Designing an antibody Fv against a Flavobacteriales nucleotidyltransferase

The chemical problem at this site is that greasy side chains sit among glutamates, aspartates and lysines on a mostly helical surface. A binder has to cover nonpolar area while leaving charged groups with either water or a partner. The target is a nucleotidyltransferase from Flavobacteriales, possibly just one domain of it.

Target sequence: MELDIRYKQRFANYTKALEQLKKALYYFEENAKNEKNDFLEIIGISVIKSFEFSFELAWNLMKDYATYQGITNVAGSRDAIREAFAMGLINEKNQMIWREMIISRNQSSHTYNQSTATDILKKIKEDYLFAFQDFEEKMKPLSQ

Starting Fv: VH: QVQLVQSGAEVKKPGSSVKVSCKASGYNFLGYQIHWVRQAPGQGLEWMGWIFLVLGATQYNEKFKGRVTITADKSTSTAYMELSSLRSEDTAVYYCARGWSGFDYWGQGTTVTVSS VL: DIQMTQSPSSLSASVGDRVTITCKASQNIRRYLAWYQQKPGKAPKSLISSASTLQSGVPSRFSGSGSGTDFTLTISSLQPEDFATYFCQQSYSTPYTFGQGTKVEIK

A model of the two together, with the target as the first chain:
């Protein structure tokens, strides 16, 4: 019943995507310690793809919630993030990080095997996962 | 025990090239960026570029674009930095370093002297 | 390019002194700041990553703080082995850049 509301269903999928991102990052870090691991390249790709998927779900969740609140002019990720910030769903400390993620998402899709993709891995670990988790915590009471 | 071991000192003439090696051990060579940093006598540190083999990626400091090439050999866990069209101001100690957010392990350094 | 400005450029201190070195970034680099120690003829040694994370094997008298543009390295009680040059470095965006260094000398 509660999962019939679009944004609540989107939130459930967002939570699952974050668990996958955390798992991929954990395995990447653990396997980077082991000289003999042949799967590190595949795990690295999984981290980036999990980031992309989590980001797409996040801004669509922002859009779905904005629509539920009666806000109708949300065309893409930039609009969705702006509205989520205005609604207090994005912590002020993360506003710059969310704006940067738009750029990183675009870069990861165009430059997958390029130098900018490698900086994205560092920023996923250091900033982006925490920004996703903070947003998840903001949405959790709204999605029950 | 992470180690980065670099090739030995080099004396070069202006206009030539130098290729410095950096052999990594004690970790998965693919899992970290390898950076190249140089230090001229009595000067600070200058970042030259990096390679990251998981993604097959390199990036260079624009100051050196066209003169620096960073490569690696997975089978020997060795990174290389080649600097071409050497000038006297390229005289420096050249370091390789492993890192993500900071450079946690450094090679011992390779002194490159460029003189006539 | 992001410029990293250290102060002071040098200082004299005695064993046991509290030493503070500052580093200022020309733009917001969040927590992408590392500190290194370098002794003459040696490679730099990592002390702090991510502004405040102490590296393995580094004595607890070293600490880092700050975020955004203003960062501090503190040595709570200077030891004889701490006389060296200290560098900050940003890894927020390329080219990665270093401060000019702070030389800590015996008084």
């Amino acid at each position: 019943m509660e999962l019939d509301i679009r944004y609540k269903q989107r939130f459930a999928n967002y939570t699952k995507a974050l668990e996958q991102l955390k798992k991929a990052l954990y395995y990447f870090e653990e396997n980077a310690k082991n000289e003999k691991n042949d799967f590190l390249e595949i795990i690295g790709i999984s981290v980036i793809k999990s980031f992309e998927f989590s980001f797409e779900l996040a801004w669509n969740l922002m859009k779905d919630y904005a629509t539920y609140q009666g806000i109708t002019n949300v065309a893409g990720s930039r609009d969705a993030i702006r509205e989520a910030f205005a609604m207090g769903l994005i912590n002020e400390k993360n506003q710059m990080i969310w704006r940067e993620m738009i750029i990183s998402r675009n870069q990861s899709s165009h430059t997958y095997n390029q130098s900018t993709a490698t900086d994205i891995l560092k920023k996923i670990k250091e900033d982006y996962l925490f920004a996703f988790q903070d947003f998840e915590e903001k949405m959790k009471p709204l999605s029950q | 025990q992470v180690q980065l071991v670099q090739s030995g000192a080099e004396v070069k003439k202006p206009g030539s090239s130098v290729k410095v090696s950096c052999k990594a051990s004690g970790y998965n060579f693919l899992g970290y960026q390898i950076h190249w940093v140089r230090q001229a006598p009595g000067q600070g540190l200058e970042w030259m570029g990096w390679i990251f083999l998981v993604l097959g990626a390199t990036q260079y400091n624009e100051k050196f674009k066209g003169r620096v090439t960073i490569t690696a050999d997975k089978s020997t866990s060795t990174a290389y930095m080649e600097l071409s069209s050497l000038r006297s101001e390229d005289t420096a100690v050249y370091y390789c370093a492993r890192g993500w957010s900071g450079f946690d392990y450094w090679g011992q350094g390779t002194t490159v002297t460029v003189s006539s | 390019d992001i410029q990293m400005t250290q102060s002071p450029s040098s200082l004299s201190a005695s064993v046991g002194d509290r030493v503070t070195i500052t580093c200022k970034a020309s733009q917001n680099i969040r927590r992408y700041l590392a500190w290194y120690q370098q002794k003459p003829g040696k490679a730099p040694k990592s002390l702090i990553s991510s502004a405040s994370t102490l590296q393995s094997g580094v004595p607890s008298r070293f600490s880092g703080s700050g975020s955004g543009t203003d960062f501090t390295l503190t040595i709570s009680s200077l030891q004889p082995e701490d006389f060296a040059t200290y560098f900050c470095q940003q890894s927020y965006s390329t080219p990665y850049t270093f401060g000019q260094g702070t030389k800590v000398e015996i008084k």

All structures and binding outcomes here come from computation, not experiment. Numbering runs sequentially along each chain rather than following an antibody scheme.

1. Heavy-chain p.Gly31Phe puts an aromatic ring in CDR-H1, where the glycine only grazes target Phe28, Ala32 and Leu40. Honestly, this mutant looks like a big step backward in predicted binding, so the starting design remains the running best. It gives no reliable bound structure to read contacts from. The greasy neighbors look inviting, but there may be no room for a ring, or the loop may need a backbone shape that glycine adopts most easily.

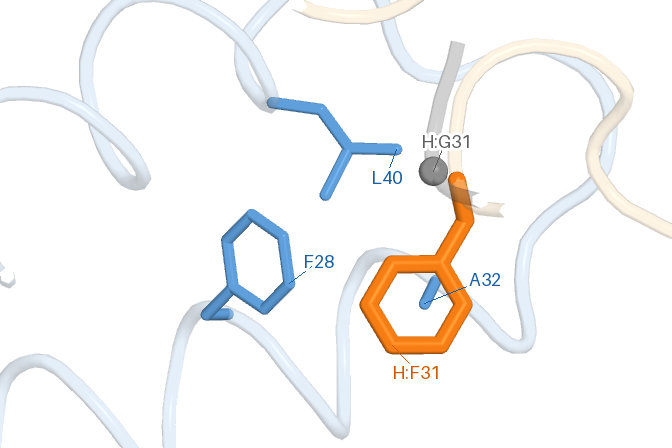
Heavy-chain p.Gly31Phe beside target Phe28, Ala32 and Leu40, with the old residue in gray, the new one in orange and the target's residues in blue. Dashes in these pictures mark polar contacts in a single prediction; a bond that most other predictions lack is treated as absent in the text.

2. Heavy-chain p.Gly31Asn tries a smaller, polar side chain in place of the same glycine, next to target Phe28, Ala32 and Leu40. Swap it in and the Fv ends up a much weaker predicted binder, so the glycine stays. Again, the binding geometry is uncertain. Asparagine handles glycine-like backbone angles better than most residues, which makes crowding a plausible explanation.

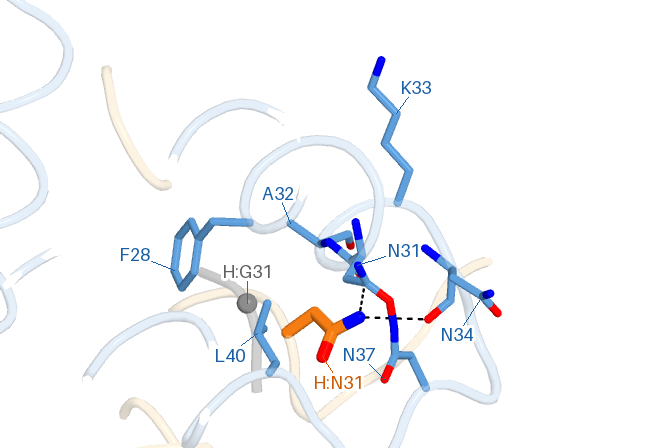
Heavy-chain p.Gly31Asn with target Phe28, Asn31, Ala32, Lys33, Asn34, Asn37 and Leu40.

3. This mutant combines heavy-chain p.Gly26His in CDR-H1 with heavy-chain p.Val54Lys in CDR-H2. The glycine's backbone hydrogen-bonds to target Glu35, and the valine rests against target Phe28 and Leu40. Following these substitutions, predicted binding is sharply reduced, and neither is kept. The Fv cannot be placed on the target with any certainty. Pushing a charge against nonpolar residues could be costly, as could losing a loop glycine, but the effects cannot be separated here.

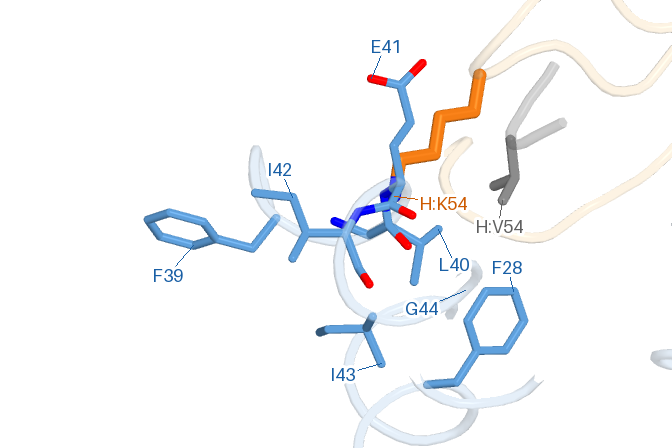
Heavy-chain p.Val54Lys, overlaid on the earlier design's pose, near target Phe28 and the stretch from Phe39 to Gly44.

4. Heavy-chain p.Gln33Pro replaces a CDR-H1 glutamine that leans on target Thr118. As modeled, the substitution appears to enhance binding, and this mutant becomes the running best. The proline makes no lasting target contact. Elsewhere, heavy-chain Asn28 gains a hydrogen bond to the backbone of target Asn31, and heavy-chain Trp100 reaches target Thr118. Some contacts go, including heavy-chain Val54 against target Phe28 and the hydrogen bond from light-chain Tyr96 to target Asp119. The benefit is probably indirect, with proline holding the loop in a useful shape.

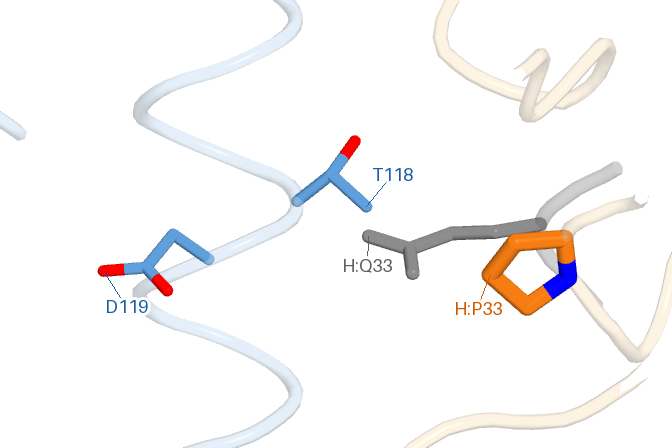
Heavy-chain p.Gln33Pro with target Thr118 and Asp119.

5. Heavy-chain p.Gly31Asp, made on the proline-containing design, puts an acid where glycine brushes target Phe28, Ala32 and Leu40. With this substitution, the Fv is predicted to bind far less tightly, and the running best stands. No dependable complex emerges. Beyond any crowding, a carboxylate would probably pay to shed its water in such nonpolar surroundings.

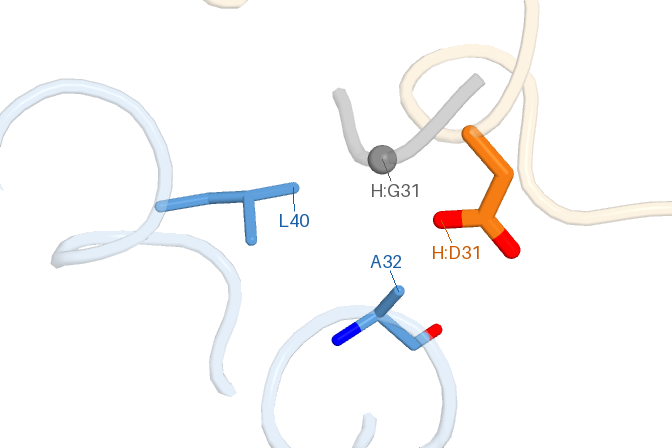
Heavy-chain p.Gly31Asp beside target Ala32 and Leu40.

6. Heavy-chain p.Gly31Asn comes up again, now with proline two positions along and the glycine still just skimming target Phe28, Ala32 and Leu40. Carrying this substitution, the modeled complex appears far less stable than the running best, so it is dropped. The bound arrangement is once more unclear. Whether the constraint is space or backbone shape, the proline does not seem to relieve it.

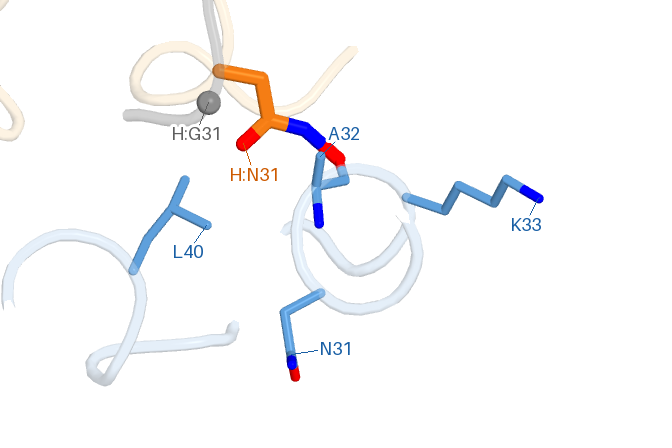
Heavy-chain p.Gly31Asn with target Asn31, Ala32, Lys33 and Leu40.

7. Heavy-chain p.Trp100Leu shrinks a CDR-H3 residue that lies across target Phe28, Thr118, Leu121 and Lys122. Honestly, the leucine mutant looks like a step backward in the prediction, and tryptophan stays. Leucine keeps target Leu121 and Lys122 but misses Phe28 and Thr118, and heavy-chain Asn28 loses its hydrogen bond to target Asn31. Heavy-chain Val54 picks up target Phe28, among other shifts. Being hydrophobic is apparently not enough, since spanning this patch seems to take the breadth of the indole.

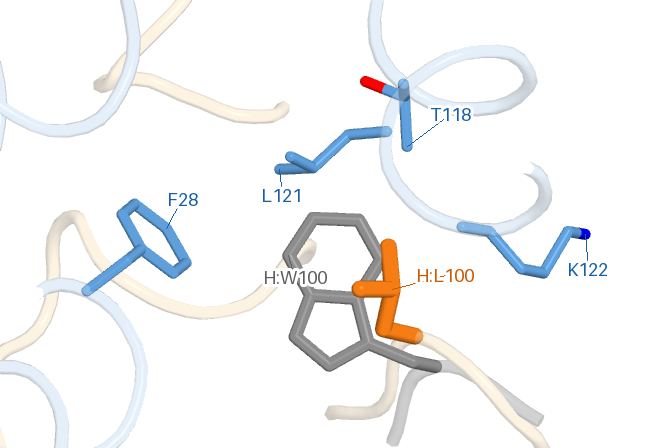
Heavy-chain p.Trp100Leu with target Phe28, Thr118, Leu121 and Lys122.

8. Heavy-chain p.Gly56Glu changes a CDR-H2 glycine in marginal contact with target Gln114. Swap in glutamate and the Fv ends up a weaker binder in the model, so the running best is unchanged. The new carboxylate sits near target Glu41. Repulsion between the acids is the likely cost, though losing glycine's flexibility could contribute.

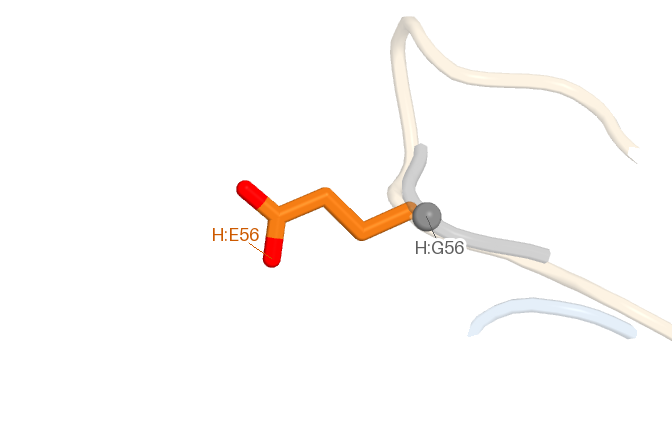
Heavy-chain p.Gly56Glu, with no target residue near enough to be drawn.

9. Heavy-chain p.Ser101Thr adds a methyl group to a CDR-H3 serine that, in the running best, only lightly meets target Lys122 and Glu126. Following this substitution, computed binding is enhanced, and threonine is carried forward. It packs against both of those target residues. The branched side chain plausibly fills a small gap along their carbon chains while keeping a hydroxyl suited to the polar setting.

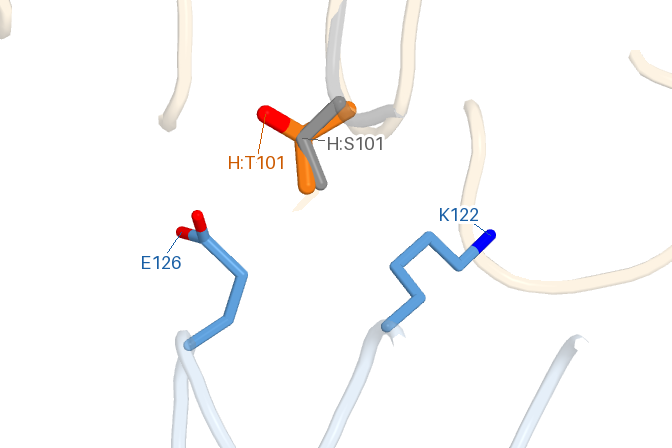
Heavy-chain p.Ser101Thr beside target Lys122 and Glu126.

10. Heavy-chain p.Trp100Leu returns, now next to the new threonine, with the tryptophan still covering target Phe28, Thr118, Leu121 and Lys122. Modeled in this background, it appears to impair binding severely and is not kept. Leucine again holds only target Leu121 and Lys122. Gains elsewhere, including a salt bridge from heavy-chain Lys74 to target Glu41, do not make up the difference. Seeing the same loss in two backgrounds strengthens the case for the large ring.

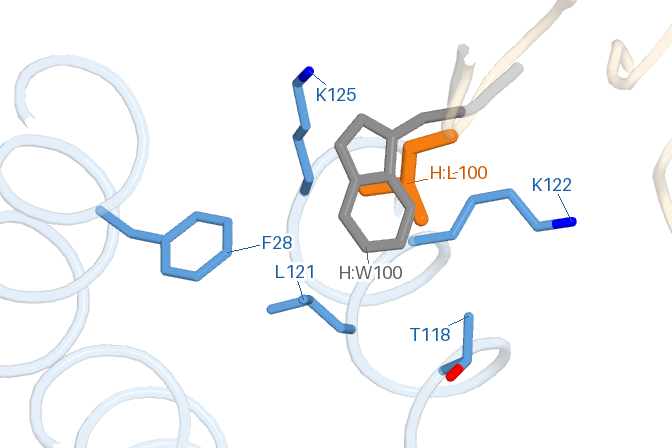
Heavy-chain p.Trp100Leu with target Phe28, Thr118, Leu121, Lys122 and Lys125.

11. Light-chain p.Tyr32Arg replaces a CDR-L1 tyrosine that nestles against target Lys123, Glu126 and Asp127 and hydrogen-bonds to that aspartate. With arginine, the Fv is expected to bind much less tightly, so tyrosine remains. There is no trustworthy structure of this mutant on the target. A cation sounds sensible near acids, but target lysines are close too, and a flexible chain probably cannot reproduce the ring's packing and hydroxyl placement.

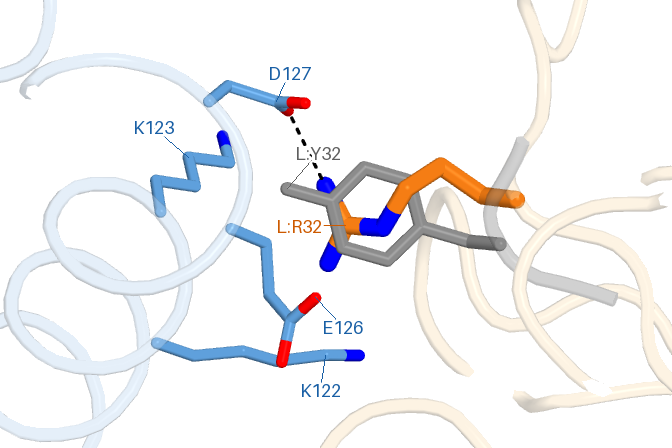
Light-chain p.Tyr32Arg with target Lys122, Lys123, Glu126 and Asp127.

12. Light-chain p.Arg30Lys exchanges one cation for another in CDR-L1. The arginine lies against target Met96 and Ile97, forms salt bridges with target Glu100 and Asp127, and sits near the like charge of target Lys123. Carrying lysine, the predicted complex appears less stable than the running best, which keeps its arginine. Lysine retains the salt bridges and the contact with target Met96, but loses Ile97. That suggests arginine's broader shape matters along with its charge.

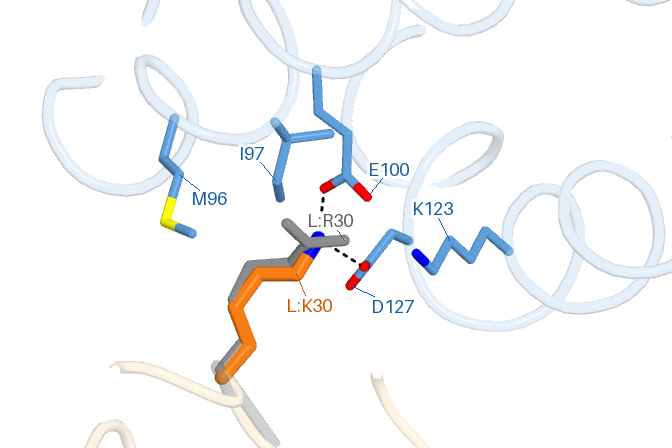
Light-chain p.Arg30Lys with target Met96, Ile97, Glu100, Lys123 and Asp127.

13. Heavy-chain p.Trp50His puts a smaller ring in CDR-H2, where tryptophan contacts target Ser115 and Thr118. Honestly, this mutant looks like an improvement in predicted binding, and it becomes the running best. Histidine gives up target Ser115 but both packs against Thr118 and hydrogen-bonds to it. Heavy-chain Phe52 gains target Phe28 and heavy-chain Lys74 pairs with target Glu41, while losses include the hydrogen bond from light-chain Ser50 to target Glu126. The new polar contact may help, or the smaller ring may let its neighbors settle.

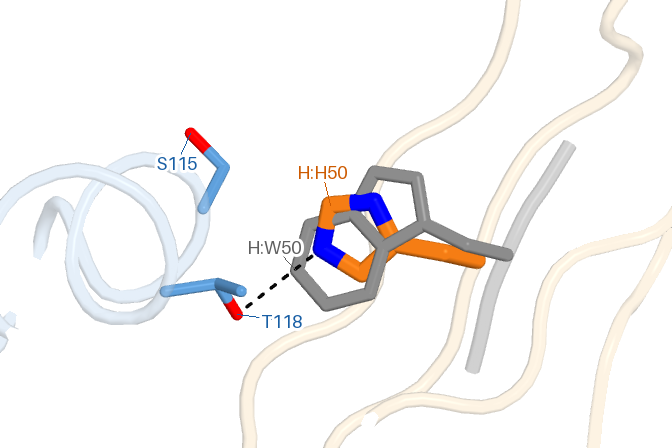
Heavy-chain p.Trp50His beside target Ser115 and Thr118.

14. Heavy-chain p.His50Tyr and p.Leu55Phe arrive together in CDR-H2. The histidine touches and hydrogen-bonds to target Thr118, and the leucine sits on target Ile48 and Ala117. Swap in both and the Fv ends up a stronger predicted binder, so both are carried forward. Tyrosine stays against target Thr118 without the hydrogen bond, while phenylalanine spreads over target Gly44, Ile48, Gln114, Ala117, Thr118 and Leu121. Light-chain Ser50 also regains its bond to target Glu126. Fuller packing between the helices is an attractive explanation, but neither substitution is tested alone, so the credit belongs to the pair.

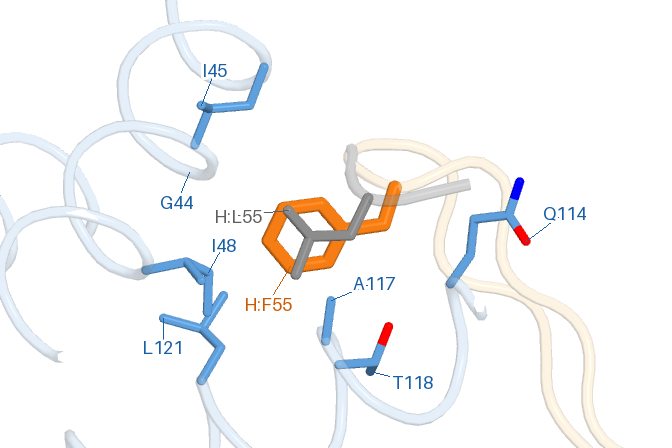
Heavy-chain p.Leu55Phe with target Gly44, Ile45, Ile48, Gln114, Ala117, Thr118 and Leu121.

15. Heavy-chain p.Phe55Arg replaces the ring that contacts target Gly44, Ile48, Gln114, Ala117, Thr118 and Leu121. Following this substitution, modeled binding is greatly reduced, and phenylalanine stays. Arginine touches only target Ala117. Despite some new contacts around target Ser115 and Asp119, heavy-chain Phe52 also comes off target Phe28. This largely nonpolar patch probably offers a charged group little in exchange for its water.

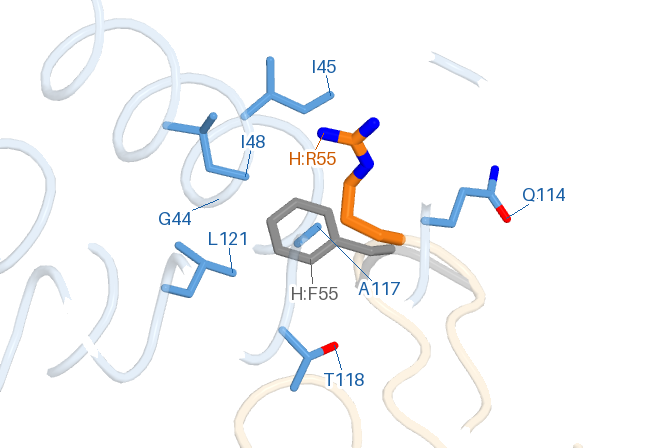
Heavy-chain p.Phe55Arg with target Gly44, Ile45, Ile48, Gln114, Ala117, Thr118 and Leu121.

The best design overall is mutant 14, which differs from the start by heavy-chain p.Gln33Pro, p.Trp50Tyr, p.Leu55Phe and p.Ser101Thr. It is predicted to bind far better than the starting Fv, and its interface is modeled with confidence.

Final Fv: VH: QVQLVQSGAEVKKPGSSVKVSCKASGYNFLGYPIHWVRQAPGQGLEWMGYIFLVFGATQYNEKFKGRVTITADKSTSTAYMELSSLRSEDTAVYYCARGWTGFDYWGQGTTVTVSS VL: DIQMTQSPSSLSASVGDRVTITCKASQNIRRYLAWYQQKPGKAPKSLISSASTLQSGVPSRFSGSGSGTDFTLTISSLQPEDFATYFCQQSYSTPYTFGQGTKVEIK

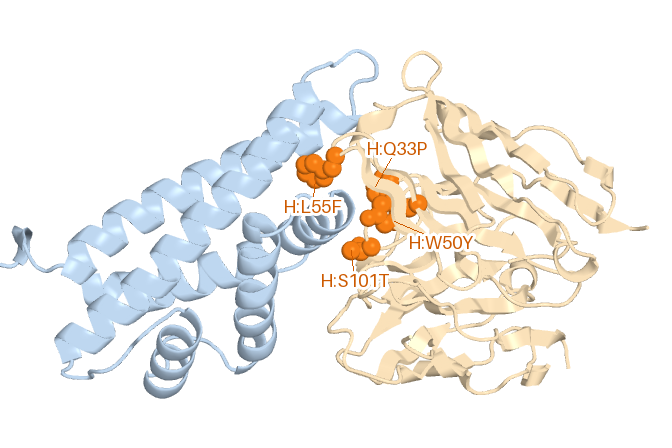
The whole final complex, with the target in pale blue, the binder in pale orange and the side chains that differ from the start as orange spheres.

So what does this target want? The predictions favor broad aromatic side chains over the surface around target Phe28, Ile48, Thr118 and Leu121, supplied by heavy-chain Trp100, Phe52 and Phe55, with Val54 alongside. At heavy-chain position 50, they favor a ring smaller than tryptophan: histidine, or tyrosine when paired with Phe55. They also favor heavy-chain Pro33, probably for loop shape, and the small, branched heavy-chain Thr101 against target Lys122 and Glu126. Heavy-chain Asn28 hydrogen-bonds to the target backbone, although, like heavy-chain Phe52, it is never varied.

On the charged side, around target Glu100, Lys123 and Asp127, the predictions favor residues that combine packing with polar bonds, namely light-chain Arg30 and Tyr32. A positive charge alone does not appear to replace either. They argue against adding a side chain at heavy-chain Gly31, where aromatic, polar and acidic replacements all fare badly. They also argue against trimming heavy-chain Trp100 to leucine, putting an acid at heavy-chain position 56 near target Glu41, and pushing a cation into the nonpolar patch under heavy-chain position 55.